# Designing a minibinder for a TlpA family protein disulfide reductase

Target, from Sandaracinus amylolyticus: MSTPSAVAAPTERSGASGGGGVGPLRFGEAAPPIAAQRLSGEDGVSLEDLRGRVIVLDFWATWCGPCRAIMPTLDDMHRRHHGAGLTVLGIARESEGALRGHLAEHPVGYTVARDVGGTLSRYGVRAIPMMVVIDRHGQVRDVVVGVDGASMARLDGLVQRLLAEPAH

Starting binder, 80 residues: MTEERRRRLRIVERTADEIIRRRAAGEDVTALEFDFHGAHVVVRRRTPHRFFVQIRSPSGNLTLFRLLIGGSFDSDADDQ

Modelled complex:
């Protein structure tokens, strides 16, 4: 029998929560609050300010190579879909200076913000990059952890479908 | 959602729990390598609290991420 089976690991909290989820996030339910300081870009950084938009939250860090590898893809999504209602919001919990320094070297057009109020903890971020897709009504629709091309293409497809949904 | 997403999320949780359990038992975890539902997982420690993880799916796709155990993303004390 597996000793490391984390057996019954807490990750399988609910046999009946049928809708599924990731950590504290539940698909089809409201996303946790965002408390962040905008460092660049033009979108708001709270769920209230972004209501009616489709949101891709990208939890990342400057020291995370895989995180930096997807920035051009996220920037391309921003350019293609921002006018239709997409906000890409990169959130990192690092010093303002470190973040601004890295953005000067690797600029993106989407909004980047610094976590200042426990946002990463409320979203249960344990691995990065972690992207959370939030629909126009503020509900979590998908979570993507890690980098591969297939996941990014599926993310883009989901964004397009959610943009076609009514804002109310 | 997709089965691949579910598998990846389970791998993240299983990996984190395994590292935590081994450290609680006194082991100095520097590397892990295992198979899970047809995917091959390689884990390497970068710092005491940060791990590189590579998952190779049955189709050959590679997924890369960093896993944080026992520290916060904003502390980075172990990077100093």
């Amino acid at each position: 029998m597996s000793t490391p089976s984390a057996v019954a690991a807490p990750t399988e909290r609910s046999g009946a929560s049928g809708g599924g989820g990731v950590g504290p996030l539940r698909f089809g339910e409201a996303a946790p609050p965002i408390a962040a300081q905008r460092l660049s870009g033009e979108d708001g950084v709270s769920l209230e300010d972004l209501r009616g938009r489709v949101i891709v939250l990208d939890f990342w860090a400057t020291w995370c190579g895989p995180c930096r590898a997807i920035m051009p893809t996220l920037d391309d999504m921003h350019r293609r879909h921002h006018g239709a209602g997409l906000t890409v919001l990169g959130i990192a919990r690092e010093s303002e200076g470190a973040l601004r320094g890295h953005l000067a070297e690797h600029p993106v057009g989407y909004t980047v913000a610094r976590d200042v109020g426990g946002t990463l903890s409320r979203y249960g971020v344990r691995a990065i990059p972690m992207m959370v897709v939030i629909d126009r009504h503020g509900q979590v629709r998908d979570v993507v952890v890690g980098v591969d091309g297939a996941s990014m293409a599926r993310l883009d497809g989901l964004v397009q479908r959610l943009l076609a949904e009514p804002a109310h | 959602m997709t089965e691949e997403r579910r598998r990846r999320l389970r791998i993240v949780e299983r990996t984190a729990d395994e590292i935590i359990r081994r450290r609680a038992a006194g082991e100095d975890v520097t590397a892990l390598e295992f198979d899970f539902h047809g995917a091959h997982v390689v884990v390497r420690r970068r710092t005491p609290h940060r791990f590189f993880v590579q998952i190779r799916s049955p189709s050959g796709n590679l997924t890369l991420f960093r896993l944080l155990i026992g520290g916060s993303f904003d502390s980075d004390a172990d990077d100093q």

Every structure and binding outcome here is a computational prediction, not a measurement.

## The fourth strand and first helix

Q: Is L68→Y, in the binder's fourth strand, a predicted upgrade over the starting design?

A: No, it's a downgrade. Y68 keeps the backbone hydrogen bond to target R126, but the pose shifts and binder R5 ends up near the like charge of target R154. The larger ring may be hard to accommodate.

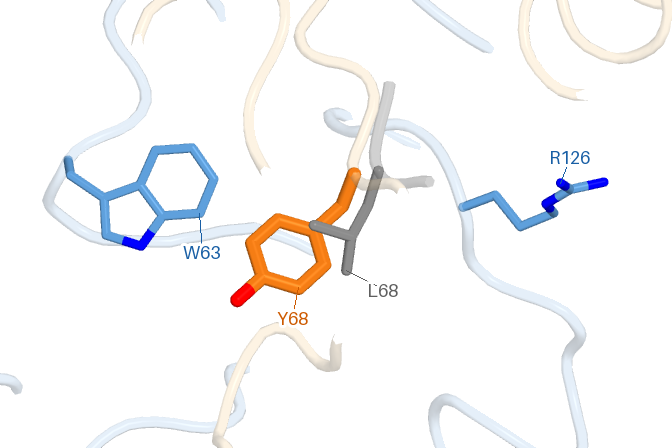
L68→Y beside target W63 and R126, with the old side chain gray, the new one orange and target residues blue. Each close-up shows one of several predicted models, with close polar atoms joined by dashes; the discussion ignores those that don't recur across predictions.

Q: Which way does V12→T, in the binder's first helix, shift predicted affinity?

A: Downward. V12 packs against target A127, whereas threonine only grazes A127 and V145, and binder R8 stops packing on V145. A hydroxyl probably suits this nonpolar patch less well than a methyl.

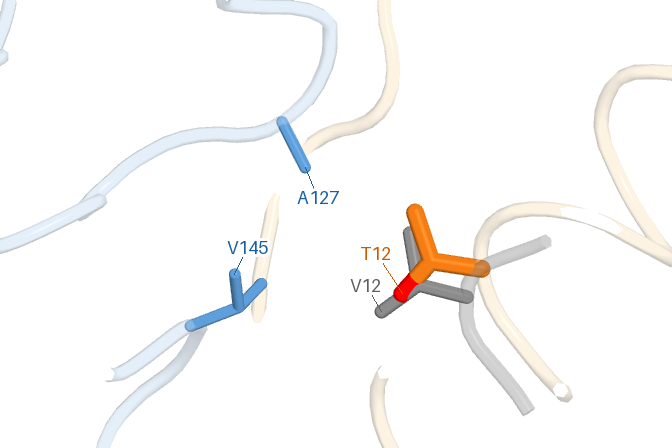
V12→T with target A127 and V145.

Q: True or false: with A16→V in the first helix and T63→S in the fourth strand, the binder is predicted to bind less well.

A: True. V16 gains packing on target R126, but S63 gives up threonine's packing on target G146 and hydrogen bond to D148. The pose shifts, and binder R8 and R66 lose packing on target V145 and C64, respectively. The losses may outweigh the gain, though neither mutation is tested alone.

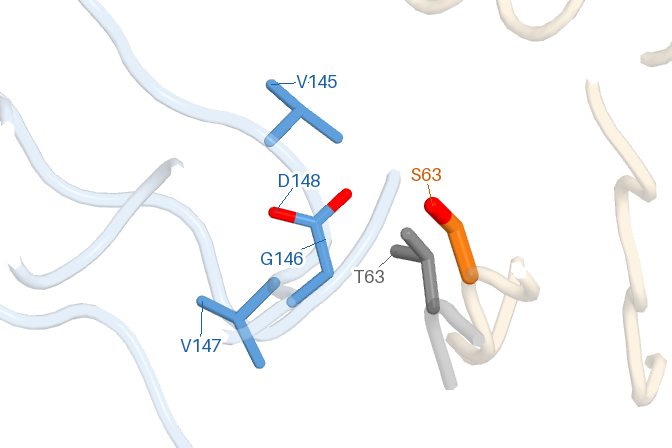
T63→S with target V145, G146, V147 and D148.

Q: Do L9→I and D17→F, both in the binder's first helix, impair predicted binding?

A: Yes, severely. Beforehand, L9 rests on target V22 and V145, and D17 brushes R126. The variant has no reliable pose, so its contacts cannot explain the result. Branching close to the helix backbone and an exposed aromatic ring are both possible liabilities.

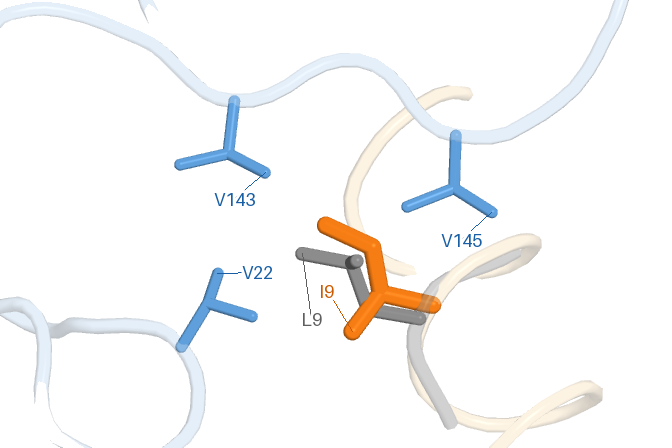
L9→I, laid onto the earlier pose, with target V22, V143 and V145.

Q: Is the binder predicted to be worse after R66→M in its fourth strand?

A: No, it binds better in the model, and this variant becomes the best design so far. R66 packs on target W63, C64 and P66, with a backbone hydrogen bond to I128. In the shifted pose, M66 only skims R126 and A127, binder F52 gains packing on target P66, and binder R8 loses its hold on V145. These contacts don't readily explain the gain, but an uncharged chain may suit this largely nonpolar surface.

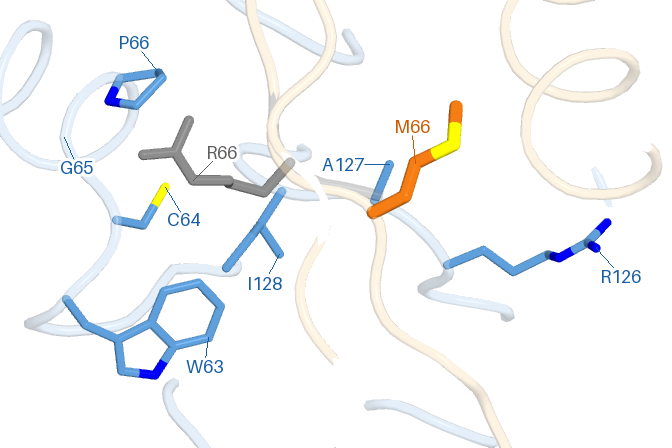
R66→M with target W63, C64, G65, P66, R126, A127 and I128.

## The N-terminus and second helix

Q: Is M1→Y, at the binder's N-terminus, a predicted upgrade over the best design so far?

A: No, it's a downgrade. M1 lies against target F27, while tyrosine finds no lasting contact. Flexible methionine may settle there more easily than a rigid ring.

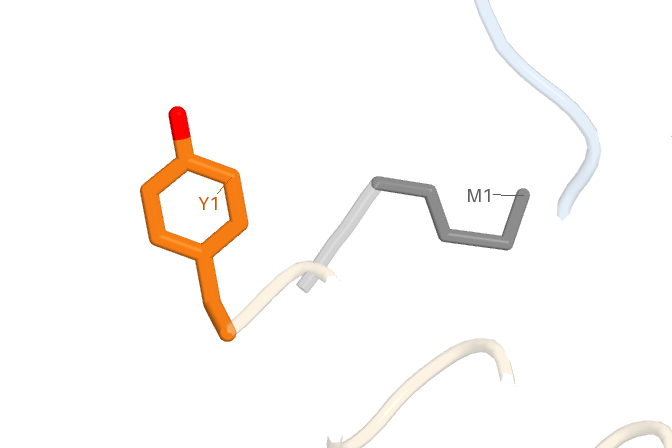
M1→Y, with the old binder laid onto the new pose and no target residue close enough to draw.

Q: Predict the direction in which F73→A and S75→D, in the binder's second helix, shift affinity.

A: Upward; affinity likely rises, and both mutations are carried forward. F73 packs on target W63, R93 and L120, whereas A73 makes no stable contact, and neither does position 75 before or after. As the pose shifts, binder R8 regains its hydrogen bond to the V145 backbone, V12 packs on target A127, and L68 packs on target W63. Removing the ring may let the binder seat better, though the credit belongs to the pair.

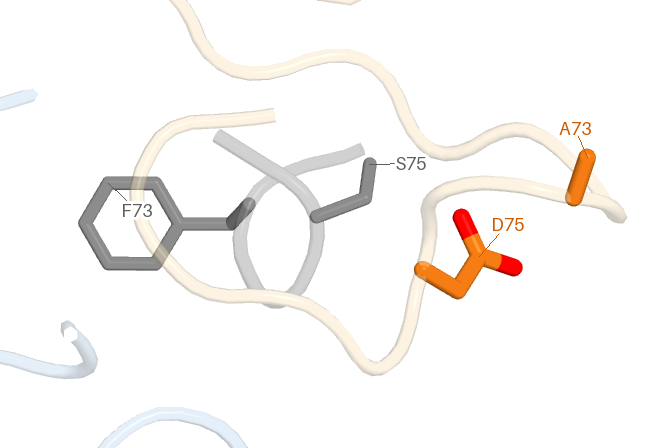
F73→A and S75→D, with the old binder laid onto the new pose and no target residue close enough to draw.

## Around target R126 and R154

Q: True or false: with E13→D in the first helix and L62→S in the fourth strand, the binder is predicted to fall behind the best design so far.

A: False; it is expected to bind about as well, and the pair is not kept. The pose shifts and D13 forms a salt bridge with target R126, which E13 only grazes. Position 62 stays at the fringe of target V147 and D148. An exposed salt bridge may add little, since water competes for both charges.

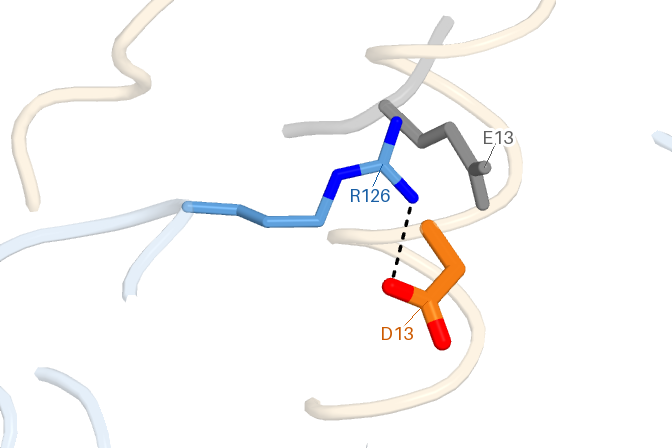
E13→D with target R126.

Q: Do R5→E in the binder's first helix and D74→S in its second impair predicted binding?

A: No, they improve it, giving a new best design so far. R5 forms a salt bridge with target D142. E5 instead pairs with target R154 and hydrogen-bonds to S151, while the shifted pose brings binder M1 onto target V143. Position 74 has no persistent contact either way. The charge reversal is the likelier cause, though it is not isolated.

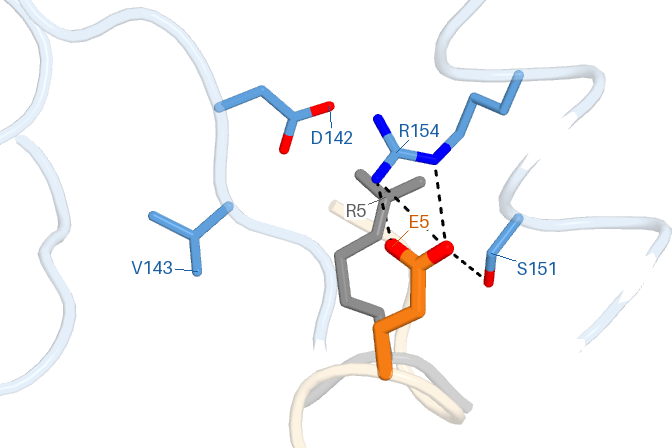
R5→E with target D142, V143, S151 and R154.

Q: Is the binder predicted to be worse after A16→I in its first helix?

A: No, it comes out about the same, so A16 stays. Isoleucine packs on target R126, which alanine hardly reaches, and binder E4 is no longer near the like charge of target D148. Both changes look helpful, so the contacts don't explain the lack of gain.

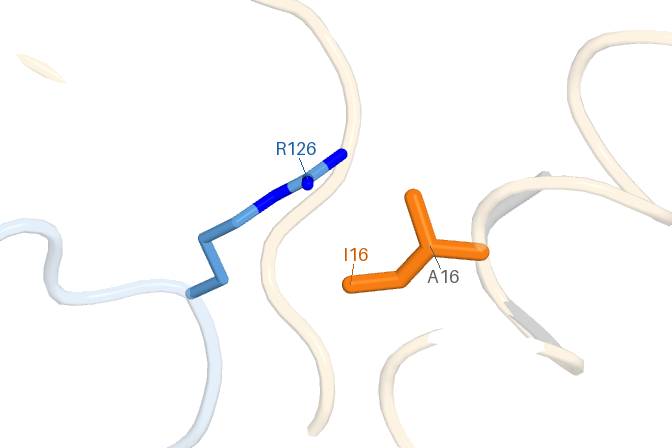
A16→I with target R126.

## The binder's loops, second helix and fourth strand

Q: Are H37→E, in a binder loop, and D75→A, in the second helix, a predicted upgrade?

A: No, they're a sideways move and are not kept. Neither residue at 37 holds a target contact. D75 lightly touches target R93, and A75 lightly touches R93 and E94. Both positions are probably too peripheral to matter much.

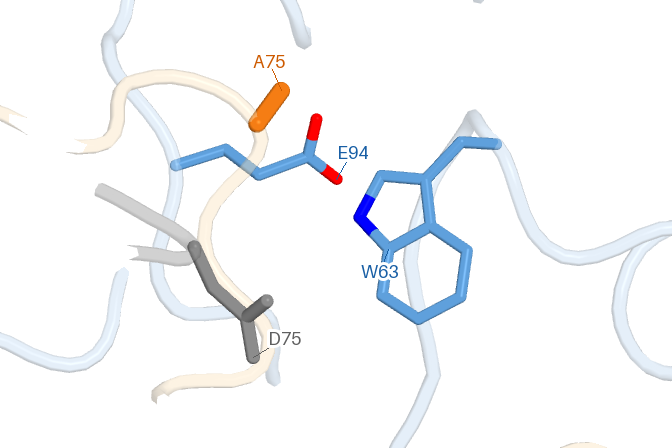
D75→A, with the old binder laid onto the new pose, beside target W63 and E94.

Q: Which way does D79→R, near the binder's C-terminus, shift affinity?

A: Neither way; affinity is likely unchanged, and D79 stays. Neither side chain engages the target consistently, which may be why reversing the charge matters so little.

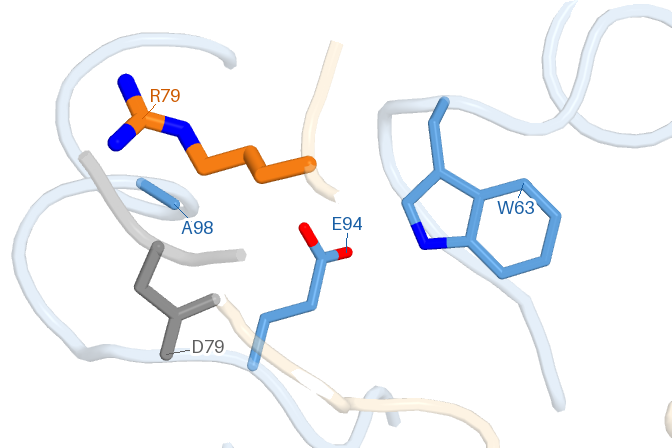
D79→R, with the old binder laid onto the new pose, beside target W63, E94 and A98.

Q: True or false: L64→M, in the binder's fourth strand, weakens predicted binding.

A: False; it binds just as well in the model, and L64 stays. Both residues pack on target P66 and make a backbone hydrogen bond with V147. Similar size and nonpolar character appear to be enough.

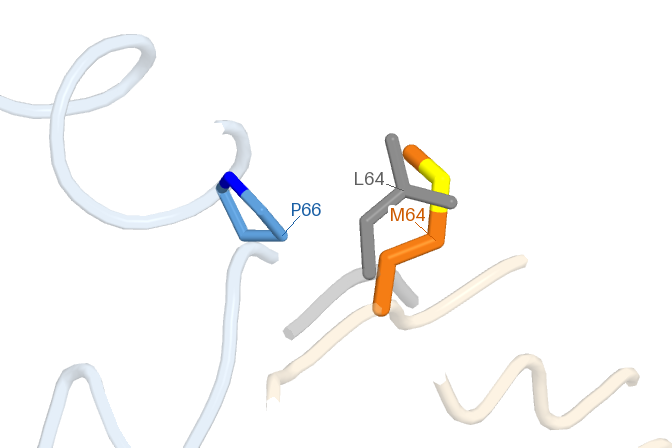
L64→M with target P66.

## The helices along target V143 to R154 and near L120

Q: Do E5→R and V12→A, in the binder's first helix, impair predicted binding?

A: Yes, they do. R5 recovers the salt bridge with target D142, but gives up glutamate's bonds to S151 and R154 and sits near R154's positive charge. A12 loses valine's packing on target A127, and in the shifted pose binder M1 leaves target V143. Either mutation could be responsible, and both fit earlier results at these positions.

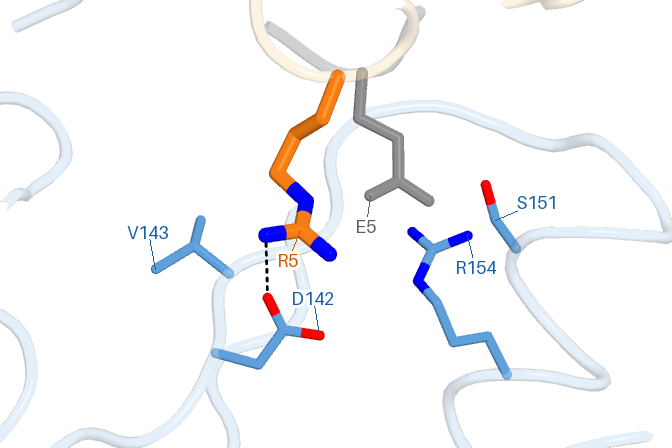
E5→R with target D142, V143, S151 and R154.

Q: Is the binder predicted to be worse after R8→I in its first helix and A73→Q in its second?

A: No, it is modelled as about the same, and the pair is not kept. R8 hydrogen-bonds to target S151 and the V145 backbone and forms a salt bridge with D148, whereas I8 merely brushes V145. Q73 packs on target L120, where A73 only grazes R93. The mutations may offset each other, or R8 may matter less than its contacts suggest.

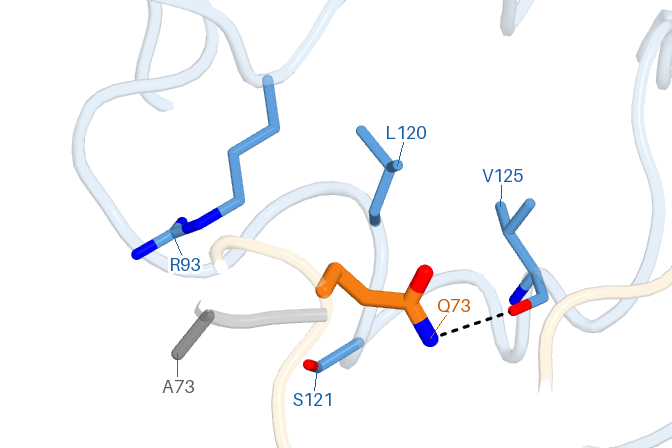
A73→Q, with the old binder laid onto the new pose, beside target R93, L120, S121 and V125.

Q: Is E5→W, in the binder's first helix, a predicted upgrade over the best design so far?

A: No, it's a downgrade. Tryptophan packs on target V143, V144 and R154 and hydrogen-bonds to the V143 backbone, but glutamate's bonds to S151 and R154 are gone. The pose shifts, moving binder M1 from target V143 to F27 and packing binder D75 on target R93. The added packing apparently cannot replace a complementary charge.

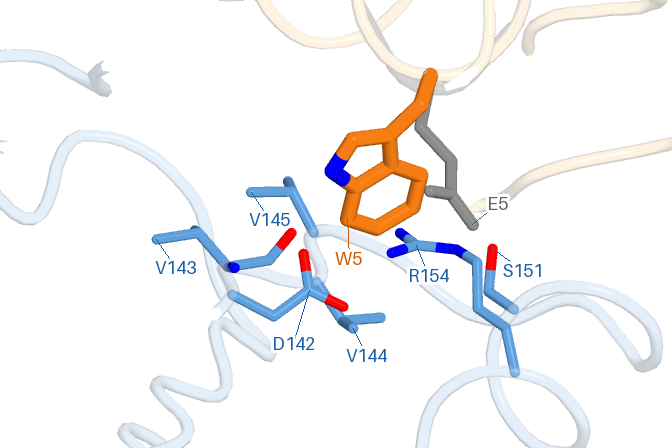
E5→W, with the old binder laid onto the new pose, beside target D142, V143, V144, V145, S151 and R154.

## The complex as a whole

The best design overall carries R5→E, R66→M, F73→A, D74→S and S75→D. It is predicted to bind far better than the starting design, with a confidently modelled interface.

Final binder: MTEEERRRLRIVERTADEIIRRRAAGEDVTALEFDFHGAHVVVRRRTPHRFFVQIRSPSGNLTLFMLLIGGSASDDADDQ

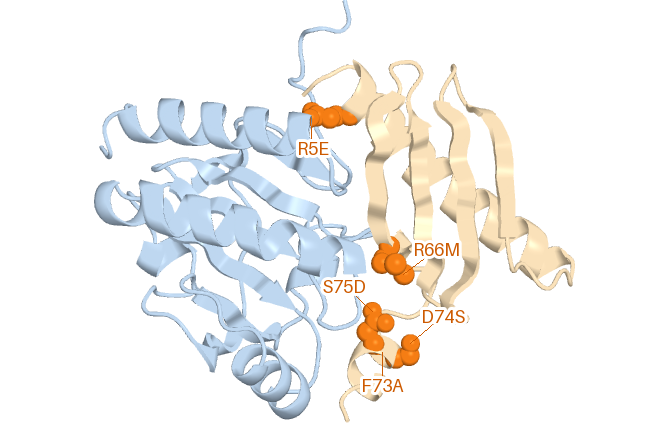
The whole final complex, with the target pale blue, the binder pale orange and side chains that differ from the start as orange spheres.

The predictions favor a binder whose fourth strand makes backbone hydrogen bonds from positions 64, 66 and 68 to target V147, I128 and R126. Its nonpolar side chains cover the nearby surface: leucine or methionine at 64 against target P66, leucine at 68 against W63, and methionine at 66, which in the final pose packs on W63, C64 and P66. Binder T63 and F65 rest on target G146.

In the first helix, the predictions favor glutamate at 5 facing target S151 and R154, valine at 12 on A127, and methionine just ahead at position 1. L9, on target V22 and V145, is best left in place, although it is changed only as part of a pair. Binder positions 16, 37 and 79 appear tolerant.

The models argue against tyrosine at binder 1 or 68, tryptophan at 5, threonine at 12 and arginine at 66. With less certainty, because the mutations come in pairs, they also disfavor arginine at 5, alanine at 12, serine at 63, phenylalanine at 73, and I9 combined with F17.